Client: My target is an ABM domain-containing protein from Paracoccaceae. Its sequence: MTITQKAKTLAAATALALTGAAATAGSTEIDLTYVWTAKPGMEQQLIATYDQVGGVLEANEPGLLVYEIAVSETGHQLVIREVFEDGQALGYHLSETAAKFFPQISQIATPGPFIFRGDVPEELKQAAYAMDMGAIFTGDWDGFSR

The starting binder is a 70-residue miniprotein: DEERRRLLNYLAVFLGYMQIGMAAQALDLSDPEDRARFRRESEAVIEANRPELSPEGIEKLRAYVRELLA

The two are predicted to dock like this:
């Protein structure tokens, strides 16, 4: 992450505190939830690979704000949640980490769906169009919280 | 603008890694003929994406090629 991206992130966070909901973290954050379905017999190998991925993400991607991973109750799927501070952080993730691991993981698992919440830059959507990964891009989510 | 150019570079690096990585998986890099083909195909990938690639992006892809051939 560049000094300029860090400054923009800090300014956005400050503006969020000063301007309220209109400049909230939701306006720049990208919340991605996705699934890898292990090929038969590859479940443990998939889990082991994501242990390595998680270490690389934690060490190298300060713009990745949240990384959560769970194995499905059947054991056949990994479900991953990644929250990026903005589109630049997503782009960095694609170029530095995802690209290096995706071909390896595809040999032992099937990707999809990849559900993107937030304003994903159009340029980066081209990565999903180039891959057959079941990408779903959403805008604002409606609902409530208690 | 600068943000758009940076995003285009990230995309080009991503696509380059994917294409180079898949080419390596499709070839037998212990075979000298396949190694030569891999070098040519990898440079073609880099050249096809050059308008969007920063100098750092180009070096990342070339370093990846060297790593795969090591």

Where does it sit?

Consultant: It lays its first helix across a mostly helical surface, spanning target Gly87 to Gln107 and Pro121 to Met133. Every structure and binding change here is a computational prediction, not an observation. Each variant is compared with the parent sequence, the best design up to that point.

Client: Binder Tyr10 rests against target Gly91, Tyr92 and Ser95. What does p.Tyr10Phe do to the strength of the complex?

Consultant: It is predicted to weaken it greatly, leaving no reliable binding pose. Only the hydroxyl is removed, so that group probably matters, though the contacts don't show why.

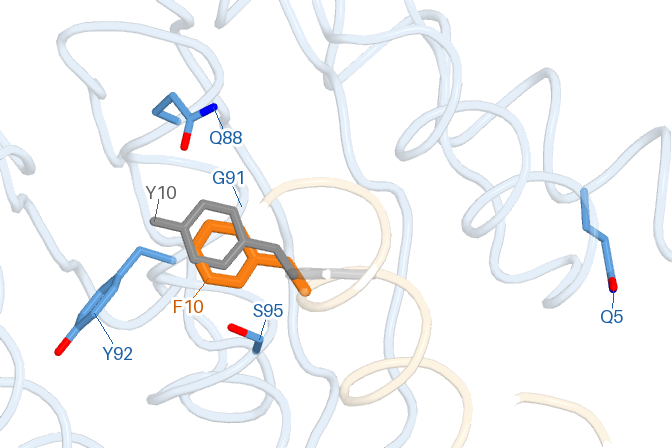
Binder p.Tyr10Phe near target Gly91, Tyr92 and Ser95, with the old side chain gray, the new one orange and target residues blue. Here and below, any dashes link polar atoms that lie close in one sampled model; only those that persist from model to model count as bonds in the text.

Client: Binder Tyr17 touches target Ala99 and Lys100. Before I order p.Tyr10Glu/p.Tyr17Phe, does it hurt binding?

Consultant: Yes, predicted binding suffers badly, again without a trustworthy pose. Losing the ring at position 10 is a plausible cause, but the changes can't be separated.

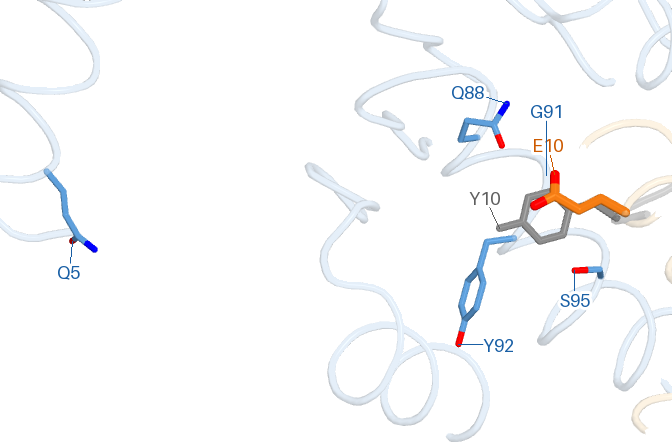
Binder p.Tyr10Glu near target Gly91, Tyr92 and Ser95.

Client: Binder Arg4 forms a salt bridge with target Glu123. Is p.Arg4Gln a gain, a loss or neutral?

Consultant: Neutral, by prediction. Glutamine hydrogen-bonds to the same glutamate, so an uncharged polar partner seems sufficient. The parent sequence stays.

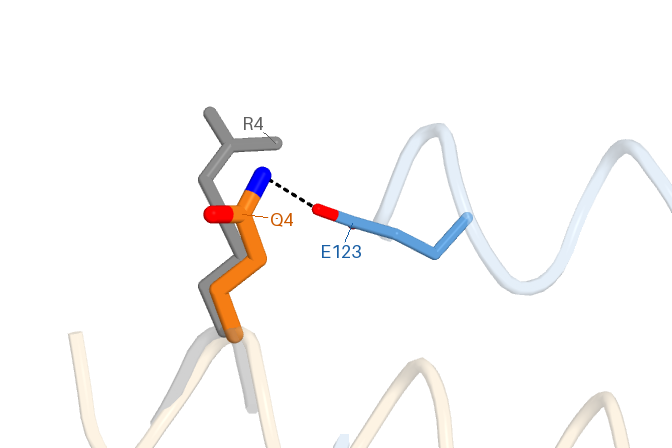
Binder p.Arg4Gln beside target Glu123.

Client: Binder Glu3 has a backbone hydrogen bond with target Gln88, and binder Leu8 touches target Glu123. What does p.Glu3Asp/p.Leu8Met do?

Consultant: Nothing notable in the model, so it isn't kept. Both contacts survive these conservative swaps, with some reshuffling nearby.

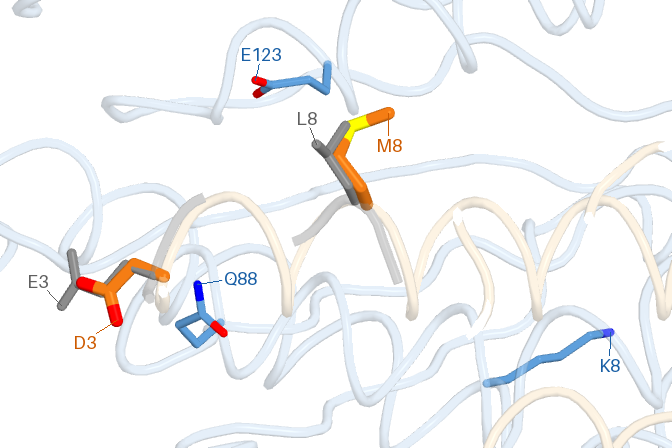
Binder p.Glu3Asp/p.Leu8Met with target Lys8, Gln88 and Glu123.

Client: Binder Gln25 leans on target Pro103, while Arg39, in the binder's second helix, has no lasting target contact. Does p.Gln25Asn/p.Arg39Ile hurt binding?

Consultant: No, it is predicted to help, and both changes enter the parent sequence. Asn25 hydrogen-bonds to the backbone of target Pro103 and meets target Gln107. The shorter amide may fit better, although Ile39, still off the interface, could contribute indirectly.

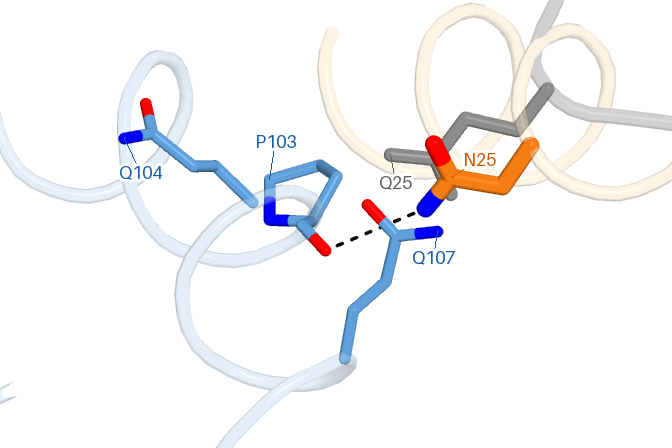
Binder p.Gln25Asn near target Pro103, Gln104 and Gln107.

Client: How would you label p.Tyr10Met, replacing the ring against target Gly91, Tyr92 and Ser95?

Consultant: A large predicted loss. Methionine reaches the same residues, while binder Leu7 slips off target Glu123 and Leu124. Hydrophobic contact alone apparently cannot replace tyrosine's flat ring and polar tip.

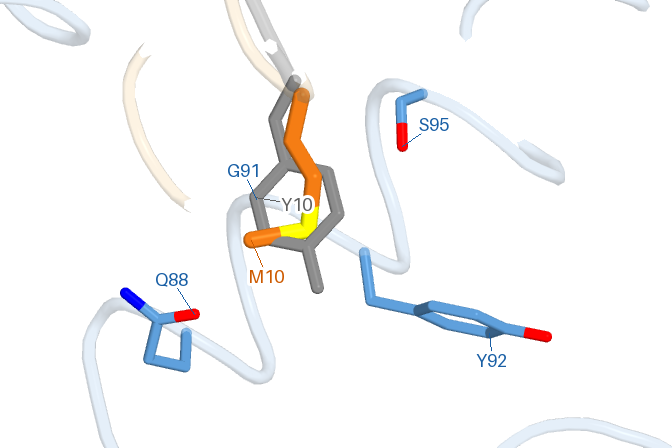
Binder p.Tyr10Met with target Gln88, Gly91, Tyr92 and Ser95.

Client: What about p.Leu8His/p.Tyr10Trp, altering the leucine on target Glu123 and that same tyrosine?

Consultant: The modelled complex weakens sharply, and no dependable pose emerges. Tryptophan may be a poor substitute for tyrosine, but the histidine could share the blame.

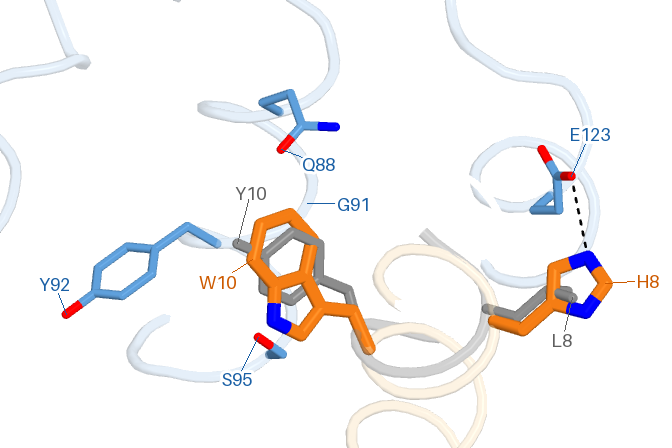
Binder p.Leu8His/p.Tyr10Trp with target Gly91, Tyr92, Ser95 and Glu123.

Client: Binder Leu11 lies against target Gln126 and Ala127. Would p.Leu11Ala cost me binding?

Consultant: No, predicted binding improves greatly, and it joins the parent sequence. Ala11 only grazes target Glu123, Leu124 and Ala127. Binder Leu15 now reaches target Ala127 and Met131, and binder Met22 reaches target Ser106, though binder Met18 leaves target Pro103. Removing bulk probably lets the helix settle more snugly.

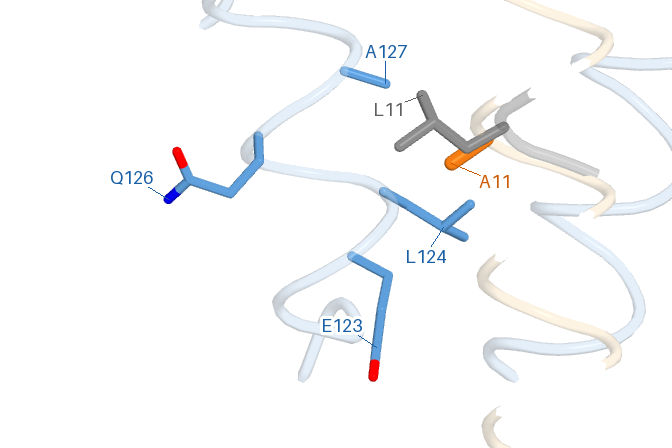
Binder p.Leu11Ala with target Glu123, Leu124, Gln126 and Ala127.

Client: Binder Met22 touches target Pro103 and Ser106. Gain, loss or neutral for p.Met22Phe?

Consultant: Computed as neutral, so methionine stays. The ring adds contacts with target Phe102 and Met131, suggesting there is room here but little reward for filling it.

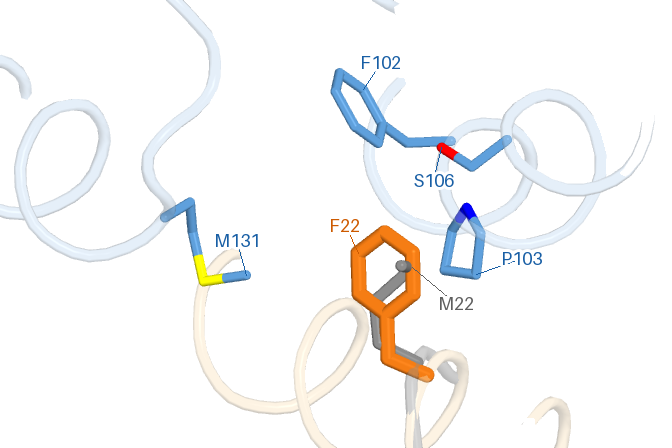
Binder p.Met22Phe with target Phe102, Pro103, Ser106 and Met131.

Client: Binder Leu7 nestles among target Gln88, Pro121, Glu123 and Leu124, and binder Asn25 hydrogen-bonds to target Pro103 and Gln107. What does p.Leu7Met/p.Asn25Thr do to the complex?

Consultant: It weakens it, according to the prediction. Met7 keeps the same neighbors, but Thr25 makes neither hydrogen bond, and binder Glu3 loses its bond to target Gln88. Those polar losses may explain it.

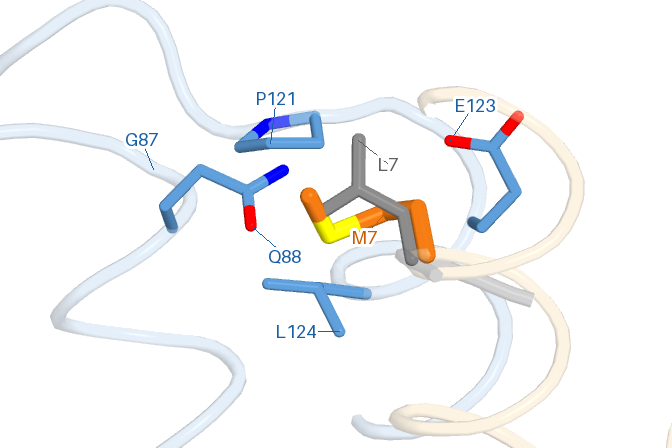
Binder p.Leu7Met with target Gln88, Pro121, Glu123 and Leu124.

Client: Binder Leu15 covers target Ala127 and Met131, and binder Tyr17 touches target Ala99 and Lys100. Before I order p.Leu15Val/p.Tyr17Arg, does it hurt?

Consultant: No, it is expected to help, and both changes are carried forward. Val15 keeps leucine's partners. Arg17 keeps tyrosine's and adds a salt bridge to target Glu96 and a hydrogen bond to the target's Ser95 backbone. These plausibly outweigh its positive charge sitting near target Lys100 and the loss of binder Asn25's bond to target Gln107, though neither change appears alone.

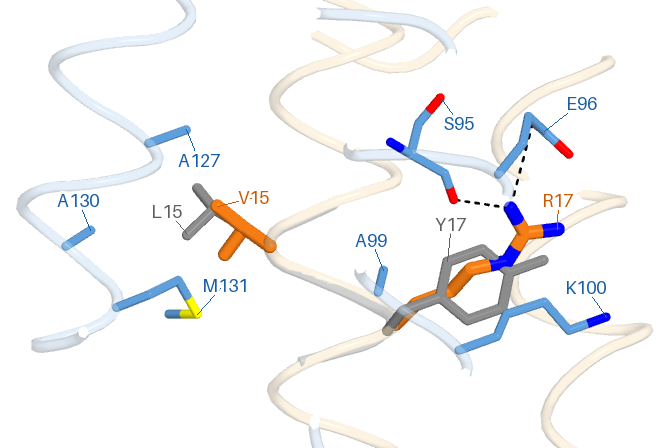
Binder p.Leu15Val/p.Tyr17Arg with target Ser95, Glu96, Lys100, Ala127 and Met131.

Client: Lys60, in the binder's third helix, also pairs with target Glu96. Label p.Leu7Tyr/p.Lys60Arg, which replaces the leucine by target Pro121 too.

Consultant: A predicted loss. Arg60 preserves the salt bridge, and Tyr7 adds contact with target Gly87 and a hydrogen bond to the target's Gln88 backbone. However, binder Glu3 loses its bond and binder Tyr10 leaves target Ser95, so the larger ring may displace its neighbors.

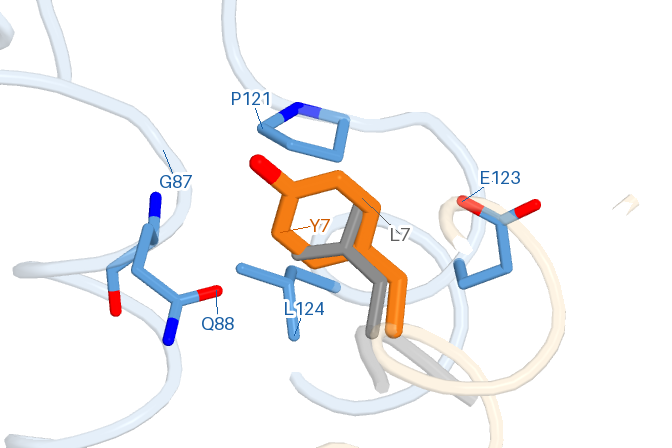
Binder p.Leu7Tyr with target Gly87, Gln88, Pro121, Glu123 and Leu124.

Client: What does p.Leu7Glu/p.Asn25Tyr do, replacing that leucine and the asparagine bonded to target Pro103?

Consultant: It weakens the modelled complex. Glu7 retains only target Pro121 and Glu123, putting an acid beside an acid. Tyr25 touches target Pro103, Gln104 and Gln107 without the backbone hydrogen bond. Either could be responsible.

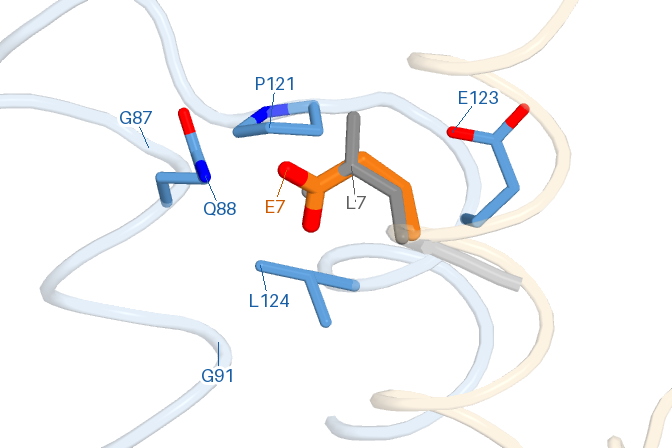
Binder p.Leu7Glu with target Gln88, Pro121, Glu123 and Leu124.

Client: Binder Gly21 just brushes target Pro103. Is p.Gly21His harmful?

Consultant: Yes, predicted binding suffers. Histidine presses against that proline, and binder Phe14 trades target Ser95 and Ala127 for Ala98, Phe102 and Met133. The added bulk probably shifts the helix from its preferred seat.

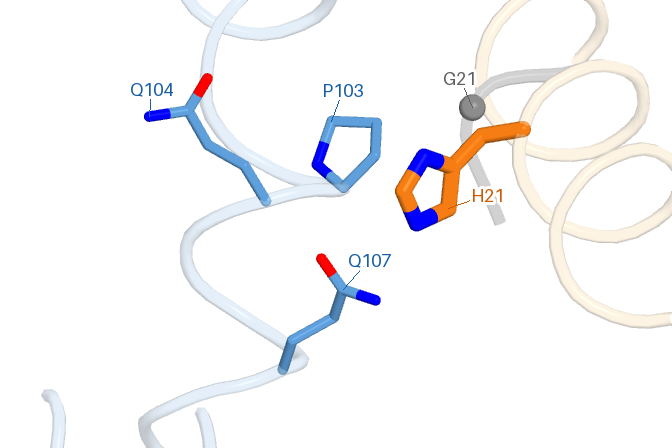
Binder p.Gly21His near target Pro103, Gln104 and Gln107.

Client: Binder Val15 sits on target Ala127 and Met131, and binder Tyr64 on target Lys100. How do you label p.Val15Leu/p.Tyr64His?

Consultant: Neutral in the prediction, and not adopted. Both positions keep their partners, although binder Gln19 leaves target Met131 and binder Glu67 loses its salt bridge to target Lys100. Tolerating leucine again hints that Arg17 drove the earlier gain, but the histidine clouds that comparison.

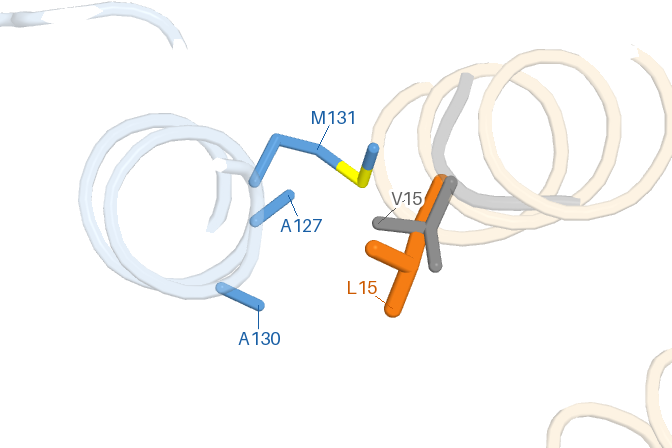
Binder p.Val15Leu with target Ala127, Ala130 and Met131.

Client: Binder Tyr10 now also touches target Gln88, and binder Phe14 contacts target Leu94, Ser95, Ala99, Ala127 and Met131. What does p.Tyr10Glu/p.Phe14Leu do?

Consultant: It lowers the predicted binding strength. Glu10 hydrogen-bonds to the target's Tyr92 backbone but packs against only Gly91, while Leu14 no longer reaches target Ala127. Giving up both rings likely leaves this surface less well covered.

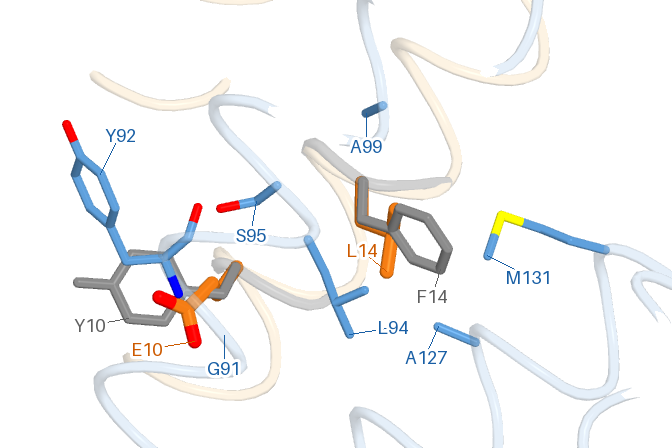
Binder p.Tyr10Glu/p.Phe14Leu with target Gly91, Tyr92, Leu94, Ala127 and Met131.

Client: Which design comes out best?

Consultant: The one carrying p.Leu11Ala/p.Leu15Val/p.Tyr17Arg/p.Gln25Asn/p.Arg39Ile, predicted to bind far better than the start, with a confidently modelled interface. Its sequence: DEERRRLLNYAAVFVGRMQIGMAANALDLSDPEDRARFIRESEAVIEANRPELSPEGIEKLRAYVRELLA

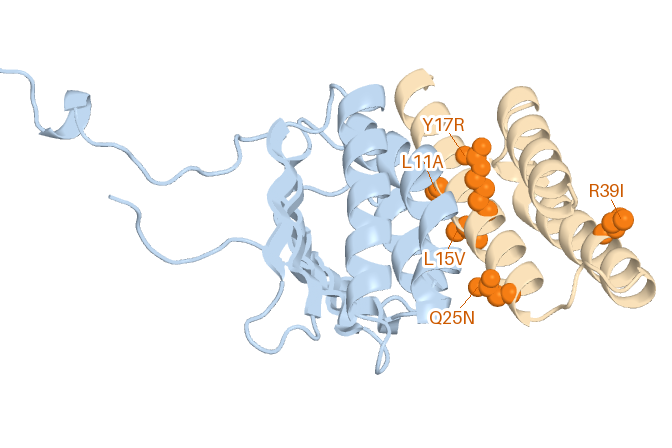
The final complex, with the target pale blue, the binder pale orange and side chains differing from the start as orange spheres.

Client: So what does this target want from a binder?

Consultant: The predictions favor a closely seated helix with tyrosine at binder position 10, over target Gly91, Tyr92 and Ser95, and little bulk at 11 and 21. Single changes support those choices.

On evidence from paired changes, they also favor binder Leu7 by target Pro121 and Leu124, Phe14 between target Leu94 and Met131, Arg17 reaching target Glu96, and Asn25 bonding to the target's Pro103 backbone. There is more freedom at binder position 4, which takes arginine or glutamine, at 15, valine or leucine, and at 22, methionine or phenylalanine.

Avoid replacing binder Tyr10, even with phenylalanine, crowding positions 11 or 21, or putting a ring or an acid at 7. Extra contacts alone don't earn better predicted binding here.